# Substitutions in an antibody Fv against a plant O-methyltransferase dimerisation domain

The target was a rosid protein containing a plant O-methyltransferase dimerisation domain. Its site comprised helical surfaces and adjoining loops.

Target sequence: MGSDQLEVIVDLKRPKQEESFCYAVQLLSTNILIKSLQATIELGIFDIIAKAGEGAKLSALEIVAQLPTNNLDAVVMVDRILRMLAGHSVLTCSVVADNQRVYSHNNVSKCFVTHEDGVSLGSLISLLDDKVYSDSWGRKCGWRHV

Starting Fv: VH: QVQLVQSGAEVKKPGESVKVSCKASGYIFIYANTHWVRQAPGQGLEWMGWIRPKKGKTQYNEKFKGRVTITADKSTSTAYMELSSLRSEDTAVYYCARMNHLSGYWGQGTTVTVSS VL: DIQMTQSPSSLSASVGDRVTITCKASQNIDKGLAWYQQKPGKAPKLLISSATLLQSGVPSRFSGSGSGTDFTLTISSLQPEDFATYFCQQLRDYPWTFGQGTKVEIK

Modelled complex:
Amino acid sequence: MGSDQLEVIVDLKRPKQEESFCYAVQLLSTNILIKSLQATIELGIFDIIAKAGEGAKLSALEIVAQLPTNNLDAVVMVDRILRMLAGHSVLTCSVVADNQRVYSHNNVSKCFVTHEDGVSLGSLISLLDDKVYSDSWGRKCGWRHV
Amino acid sequence: QVQLVQSGAEVKKPGESVKVSCKASGYIFIYANTHWVRQAPGQGLEWMGWIRPKKGKTQYNEKFKGRVTITADKSTSTAYMELSSLRSEDTAVYYCARMNHLSGYWGQGTTVTVSS
Amino acid sequence: DIQMTQSPSSLSASVGDRVTITCKASQNIDKGLAWYQQKPGKAPKLLISSATLLQSGVPSRFSGSGSGTDFTLTISSLQPEDFATYFCQQLRDYPWTFGQGTKVEIK
């Protein structure tokens, strides 16, 4: 092992701060993904796509038309969320005529569809989110309050 | 084939209450808000409030605060609007609707007449 | 509350006429405006959402324009079935509010 290899090894160890930064960014990205998944489940989007039929492909506009939103930017927001999920293979995104994005189920997203008995992975996440969300009426820092 | 079917016409006296039902079909009831809107004879439309049936969250027009109660039964996909302490100016057709800034599906309307 | 002012309150027109109805919001509502058609004894029917988006099954002679505070519904060639009352609705802020209506009558 020459000194050049030792210097290469030392150089690789020196980028540990850059590796830590990349890992920190990955943790932040994971949090964004989980929040995006939680929002999609809470809005019922996976169930909406399932109700449209096997193999259904819906645009964000078609989905938002069915949602209880008063946010005029909701189509852009939902499209961004679903594109994020599709980028992580949680959902399928395809492009149809006029470069329109449409979304459909894959094997992962089907796991979040509500079963006949009302139980799903979405039900579990919604239960956990209820405790946090019910405290969200006021607070951005520290404990969330109603 | 979104449908909202409302209960029949009602005749009431001042001071009484009325409860109108709205049965939804053709969509997933718990993932949408059900709105209530009324229209007095020869008048415009007036938004009363909404319910999101999943958790029972509501919002009301301040004009009706304390007199209107909106509820839902998830098992029958039915929303209800109850208006108390009725006055003659509450005579109107009452509509339920599934609507937002992109869509609007309305029930057939329920005529409520308040007369002494 | 956001006030919606429609103009005119009523109009008389002949089949084939171009009809224009305006709606003014008391404050900026971006594109948070819908146009409804209502015939006597019937529930309102959505024609245009988001100021300009024509609803499925609505004839192409109907169009909407505007953003902010000033909005227009246009019927390019009036047909016999278009005699009705037309309402705008703002969906920007609660309480949601409606214009007072424009009655379109046959001349």

Residues were numbered sequentially along each chain. In the starting model, heavy-chain CDR-H1 and CDR-H2 met the target around E42–K51 and P68, while CDR-H3 lay along V64–L72. All structures and binding outcomes came from computation, not measurement. Each candidate was built from and compared with the working design, the best obtained up to that point.

## Heavy-chain Y31L

Heavy-chain Y31L weakened predicted binding. The tyrosine, in CDR-H1, had packed against target L43, G44 and D47 and hydrogen-bonded to D47. Leucine, shorter and without a hydroxyl, touched only G44. Heavy-chain K54 and K55 also lost their bonds to target E42, although light-chain Y94 gained a hydrogen bond to target N70.

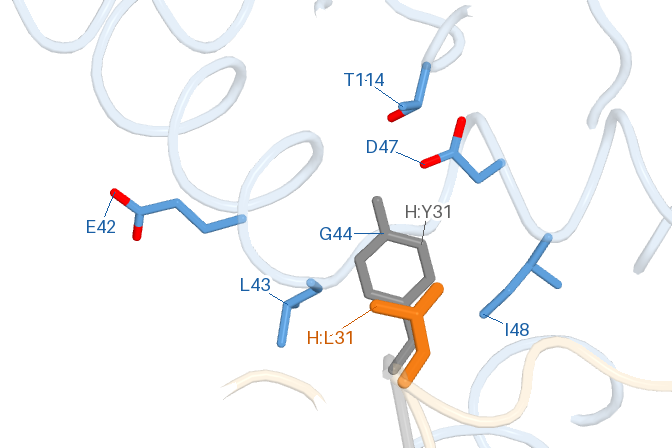
Heavy-chain Y31L near target L43, G44 and D47, with the old side chain gray, the new one orange and target residues blue. Dashes in these pictures mark polar contacts in a single prediction; some don't hold up in repeat predictions, and the text doesn't count them.

## Heavy-chain Y27W, Y31M and L102F; light-chain R92L

With heavy-chain Y27W, Y31M and L102F and light-chain R92L, the modelled hold on the target loosened sharply. No reliable binding arrangement emerged. Methionine could not reproduce the tyrosine's hydrogen bond to target D47, but no single substitution could be blamed.

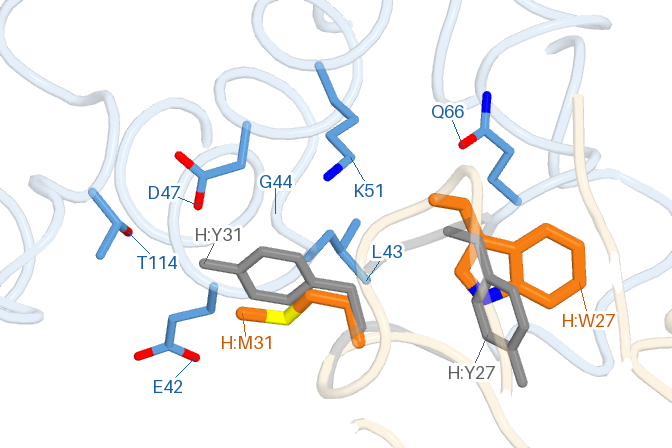
Heavy-chain Y31M and Y27W near target D47, K51 and Q66.

## Heavy-chain Y31T

The heavy-chain Y31T variant was expected to bind far more weakly than the working design, and could not be docked with confidence. Threonine retained a hydroxyl but probably lacked the reach to bond to target D47 or cover L43 and G44.

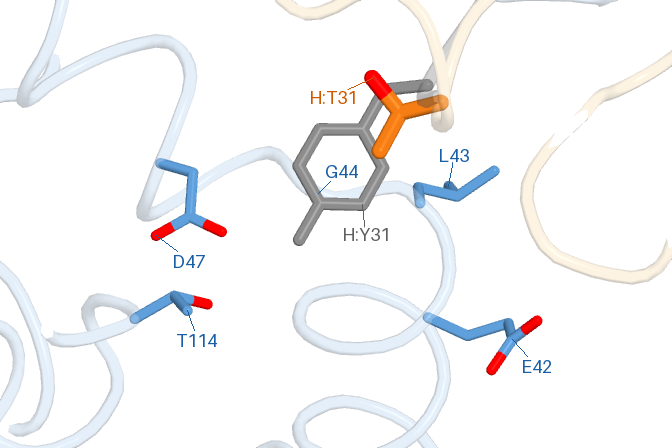
Heavy-chain Y31T laid onto the earlier design's pose, near target L43, G44 and D47.

## Heavy-chain A32G; light-chain L91Y, R92H and Y94M

Heavy-chain A32G with light-chain L91Y, R92H and Y94M greatly weakened predicted binding, leaving the Fv's placement uncertain. The original residues had only grazed target Q66, P68, N70 and L72, so lost contacts did not explain the result.

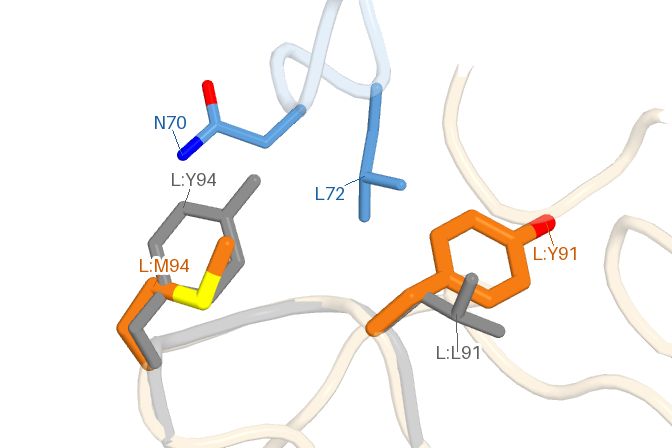
Light-chain L91Y and Y94M laid onto the earlier design's pose, near target N70 and L72.

## Heavy-chain H101V

With heavy-chain H101V, the predicted hold tightened. In CDR-H3, histidine had packed against target T69 and L72, whereas valine contacted only L72. Neighbouring heavy-chain N100 gained a hydrogen bond to the target A65 backbone, suggesting that a compact hydrophobic residue let the loop settle better. The gain came despite the loss of salt bridges to target E42, and H101V was carried forward.

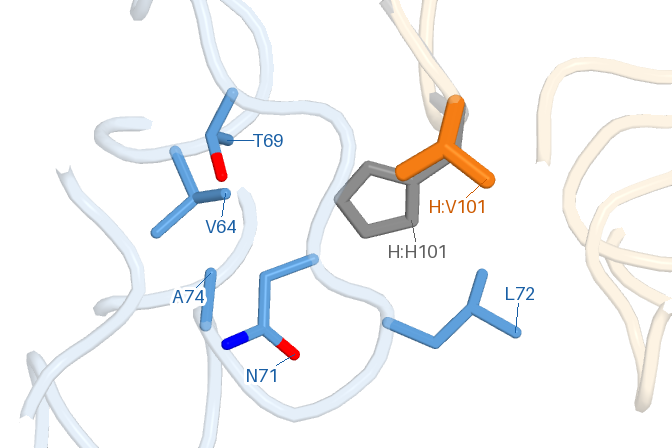
Heavy-chain H101V near target T69 and L72.

## Light-chain Y94W

For light-chain Y94W, expected binding was weaker than the working design's. The CDR-L3 tyrosine had hydrogen-bonded to target N70, while tryptophan merely packed against it. The lost bond or the added bulk may have outweighed a restored salt bridge between heavy-chain K54 and target E42.

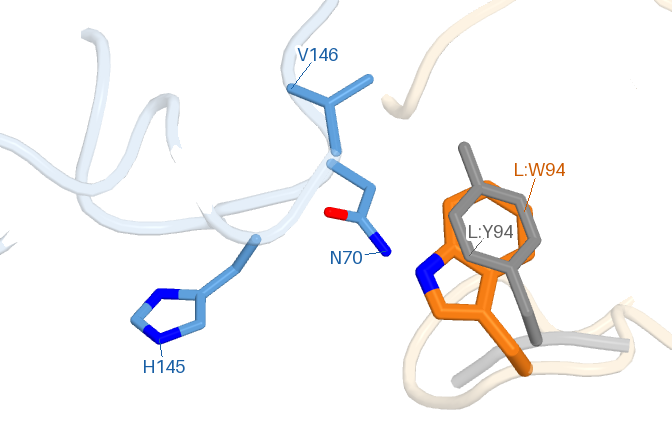
Light-chain Y94W near target N70, H145 and V146.

## Heavy-chain N100F

Heavy-chain N100F severely weakened computed binding, and no dependable complex was obtained. The asparagine had hydrogen-bonded to the backbone of target V64, A65 and L67, where a helix gives way to a loop. Phenylalanine could make no such side-chain bonds and was probably too large.

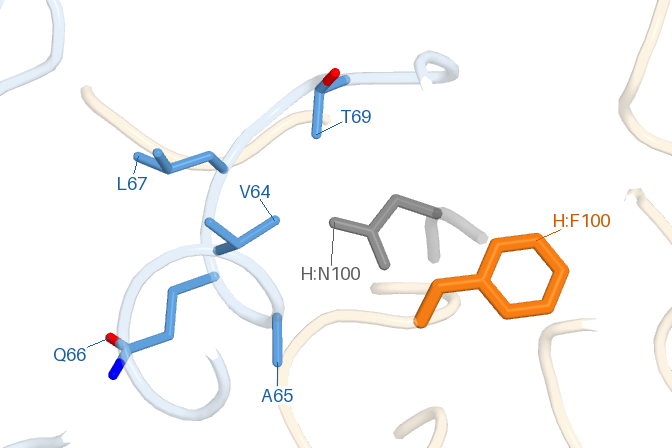
Heavy-chain N100F laid onto the earlier design's pose, near target V64, A65 and L67.

## Heavy-chain W50L, R98L and N100F; light-chain L91F

With heavy-chain W50L, R98L and N100F and light-chain L91F, the modelled hold loosened drastically, again without a trustworthy placement. N100F alone had done the same, so the accompanying substitutions evidently did not rescue it. Their own effects remained unresolved.

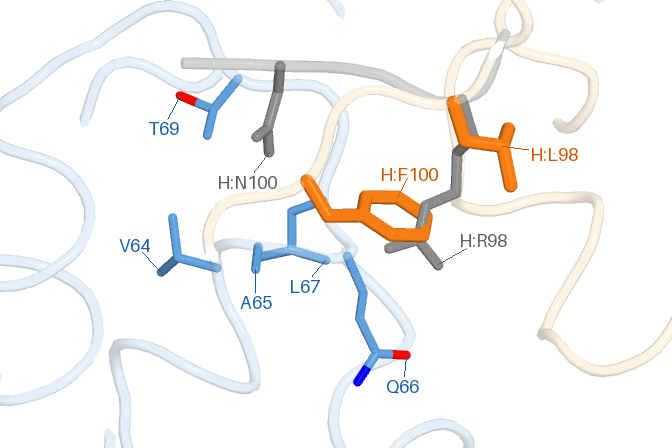
Heavy-chain N100F and R98L laid onto the earlier design's pose, near target V64–L67.

## Heavy-chain N33W

The heavy-chain N33W variant was expected to bind about as well as the working design. Tryptophan extended this CDR-H1 position's packing from target P68 to T69 and N70, and the backbones of heavy-chain V101 and light-chain L91 gained hydrogen bonds to N70. The added contacts brought no clear predicted benefit, and the substitution was not retained.

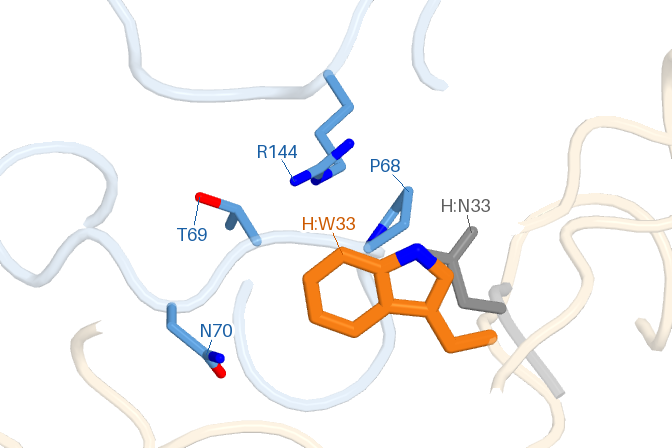
Heavy-chain N33W near target P68, T69 and N70.

## Heavy-chain G26Q and L102Y; light-chain L91V and Y94T

Heavy-chain G26Q and L102Y with light-chain L91V and Y94T weakened predicted binding. In CDR-H3, leucine had packed against target V64 and A65. Tyrosine instead met L61, V64 and V75 and hydrogen-bonded to the L72 backbone. Meanwhile, both shortened light-chain residues lost touch with target N70. That loss may have offset the ring's wider reach, but the effects could not be separated.

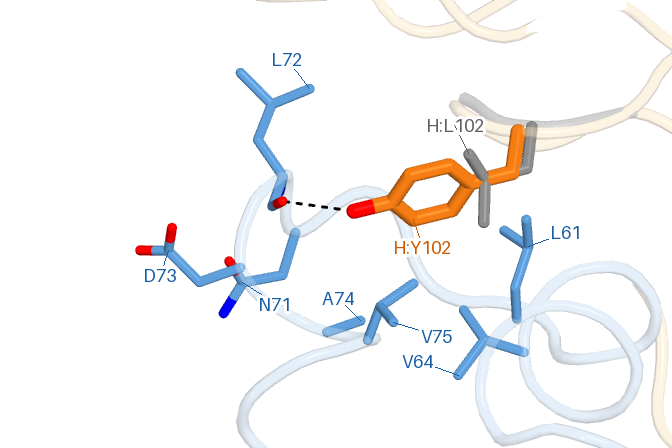
Heavy-chain L102Y near target L61, V64, L72 and V75.

## Heavy-chain R52Y

With heavy-chain R52Y, the computed hold tightened. Both residues packed against target P68 from CDR-H2, but an aromatic face plausibly suited the proline ring better. Heavy-chain Y31 also gained packing against target I48, and heavy-chain K54 and K55 regained their salt bridges to target E42. R52Y entered the working design.

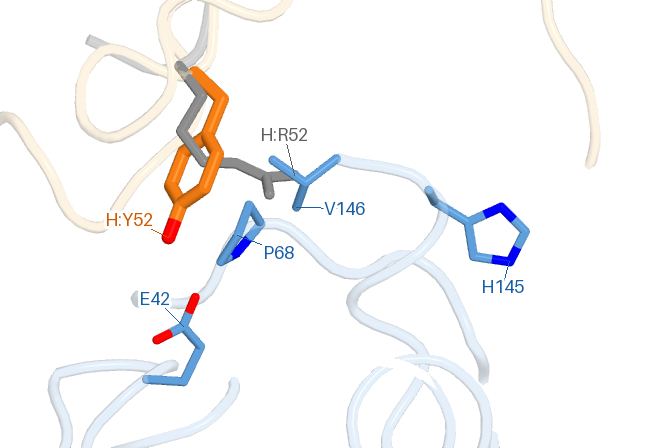
Heavy-chain R52Y near target E42 and P68.

## Heavy-chain A32S, N33D and L102F; light-chain Y94Q

For heavy-chain A32S, N33D and L102F with light-chain Y94Q, expected binding was stronger than the working design's. Phenylalanine kept the leucine's contacts with target V64 and A65 and added L61, L72 and V75, covering a hydrophobic patch. Serine gained a hydrogen bond to the target Q66 backbone, aspartate stayed against P68, and glutamine gave up the tyrosine's bond to N70. All four were carried forward, although none could be credited individually.

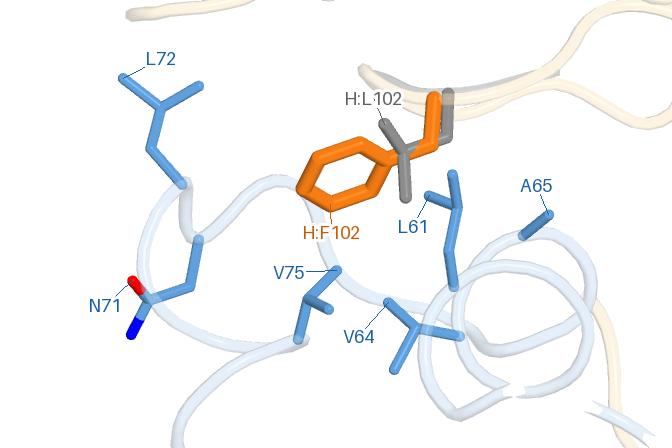
Heavy-chain L102F among target L61, V64, A65, L72 and V75.

## Heavy-chain S32G, D33F and N100D; light-chain D30I

Heavy-chain S32G, D33F and N100D with light-chain D30I sharply weakened predicted binding and yielded no credible pose. Glycine removed the hydroxyl available to target Q66. Heavy-chain N100 had been bonding to the backbone of target V64, L67 and T69, and aspartate, unlike asparagine, cannot normally donate hydrogen bonds to carbonyls. Either change could have contributed.

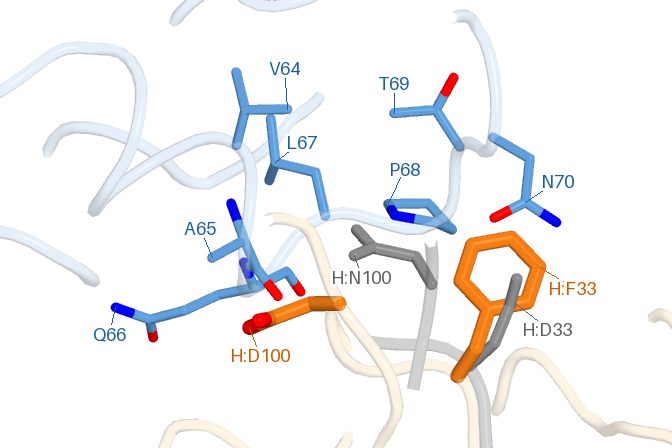
Heavy-chain N100D and D33F laid onto the earlier design's pose, near target V64–N70.

## Heavy-chain S103W

With heavy-chain S103W, the predicted hold loosened greatly. The CDR-H3 serine had both packed against target A65 and hydrogen-bonded to its backbone. Tryptophan kept only the packing, suggesting that this close approach called for a small polar side chain.

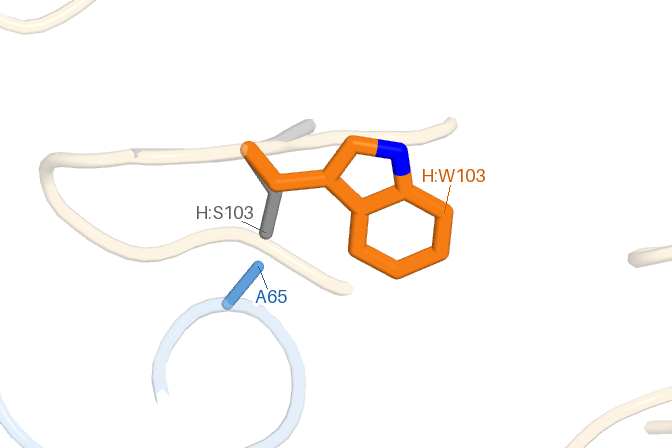
Heavy-chain S103W beside target A65.

## Heavy-chain G26V, Y31H and F102L; light-chain D30Q

For heavy-chain G26V, Y31H and F102L with light-chain D30Q, expected binding was far weaker than the working design's, with no convincing placement. The set replaced the tyrosine on target L43–I48 and the phenylalanine on the hydrophobic patch with smaller residues. Leucine had been tolerated earlier, whereas Y31H fitted the pattern of unfavorable tyrosine replacements, though it was not tested alone.

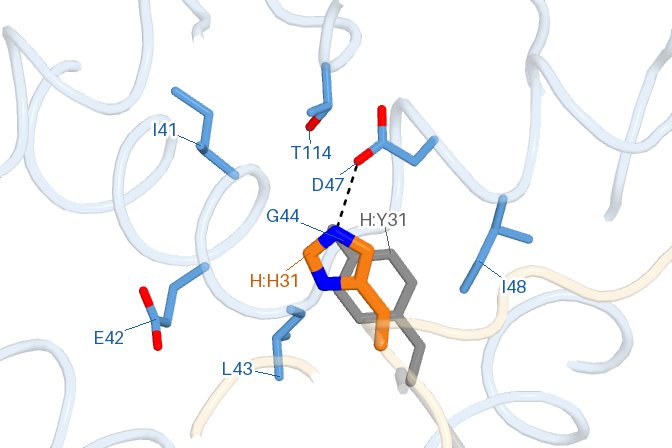
Heavy-chain Y31H near target L43, G44, D47 and I48.

## Heavy-chain R98N

Heavy-chain R98N weakened predicted binding. Arginine, at the base of CDR-H3, had packed against target Q66, while the shorter asparagine made no steady contact. Heavy-chain N100 also lost its bond to the target T69 backbone, suggesting that the arginine helped position the loop.

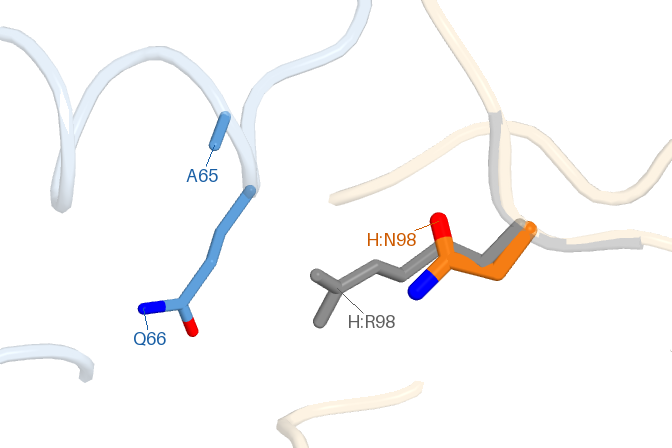
Heavy-chain R98N near target A65 and Q66.

## Final design and interface preferences

The best design overall carried heavy-chain A32S, N33D, R52Y, H101V and L102F and light-chain Y94Q. Its interface was modelled with confidence, and its predicted binding was far stronger than the starting design's.

Final Fv: VH: QVQLVQSGAEVKKPGESVKVSCKASGYIFIYSDTHWVRQAPGQGLEWMGWIYPKKGKTQYNEKFKGRVTITADKSTSTAYMELSSLRSEDTAVYYCARMNVFSGYWGQGTTVTVSS VL: DIQMTQSPSSLSASVGDRVTITCKASQNIDKGLAWYQQKPGKAPKLLISSATLLQSGVPSRFSGSGSGTDFTLTISSLQPEDFATYFCQQLRDQPWTFGQGTKVEIK

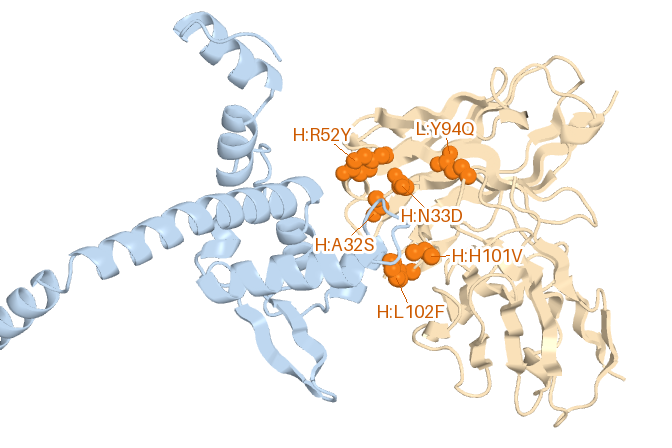
The whole final complex, with the target pale blue, the binder pale orange and side chains that differ from the start as orange spheres.

The predictions favored an interface carried mainly by the heavy chain. They called for tyrosine at position 31, covering target L43 and G44 and bonding to D47. They also favored compact hydrogen-bonding side chains, heavy-chain N100 and S103, against the target backbone from V64 to T69, with the long heavy-chain R98 on Q66.

Nonpolar target surfaces were suited by heavy-chain Y52 on P68 and V101 on L72. Heavy-chain F102 on the L61, V64 and V75 patch and S32 at the Q66 backbone were supported only as part of a combination. Salt bridges to target E42 and the hydrogen bond from light-chain position 94 to target N70 appeared dispensable.

The predictions argued against shrinking heavy-chain Y31 or R98, placing bulky aromatics at heavy-chain 100 or 103, and treating added contacts alone as evidence of tighter binding.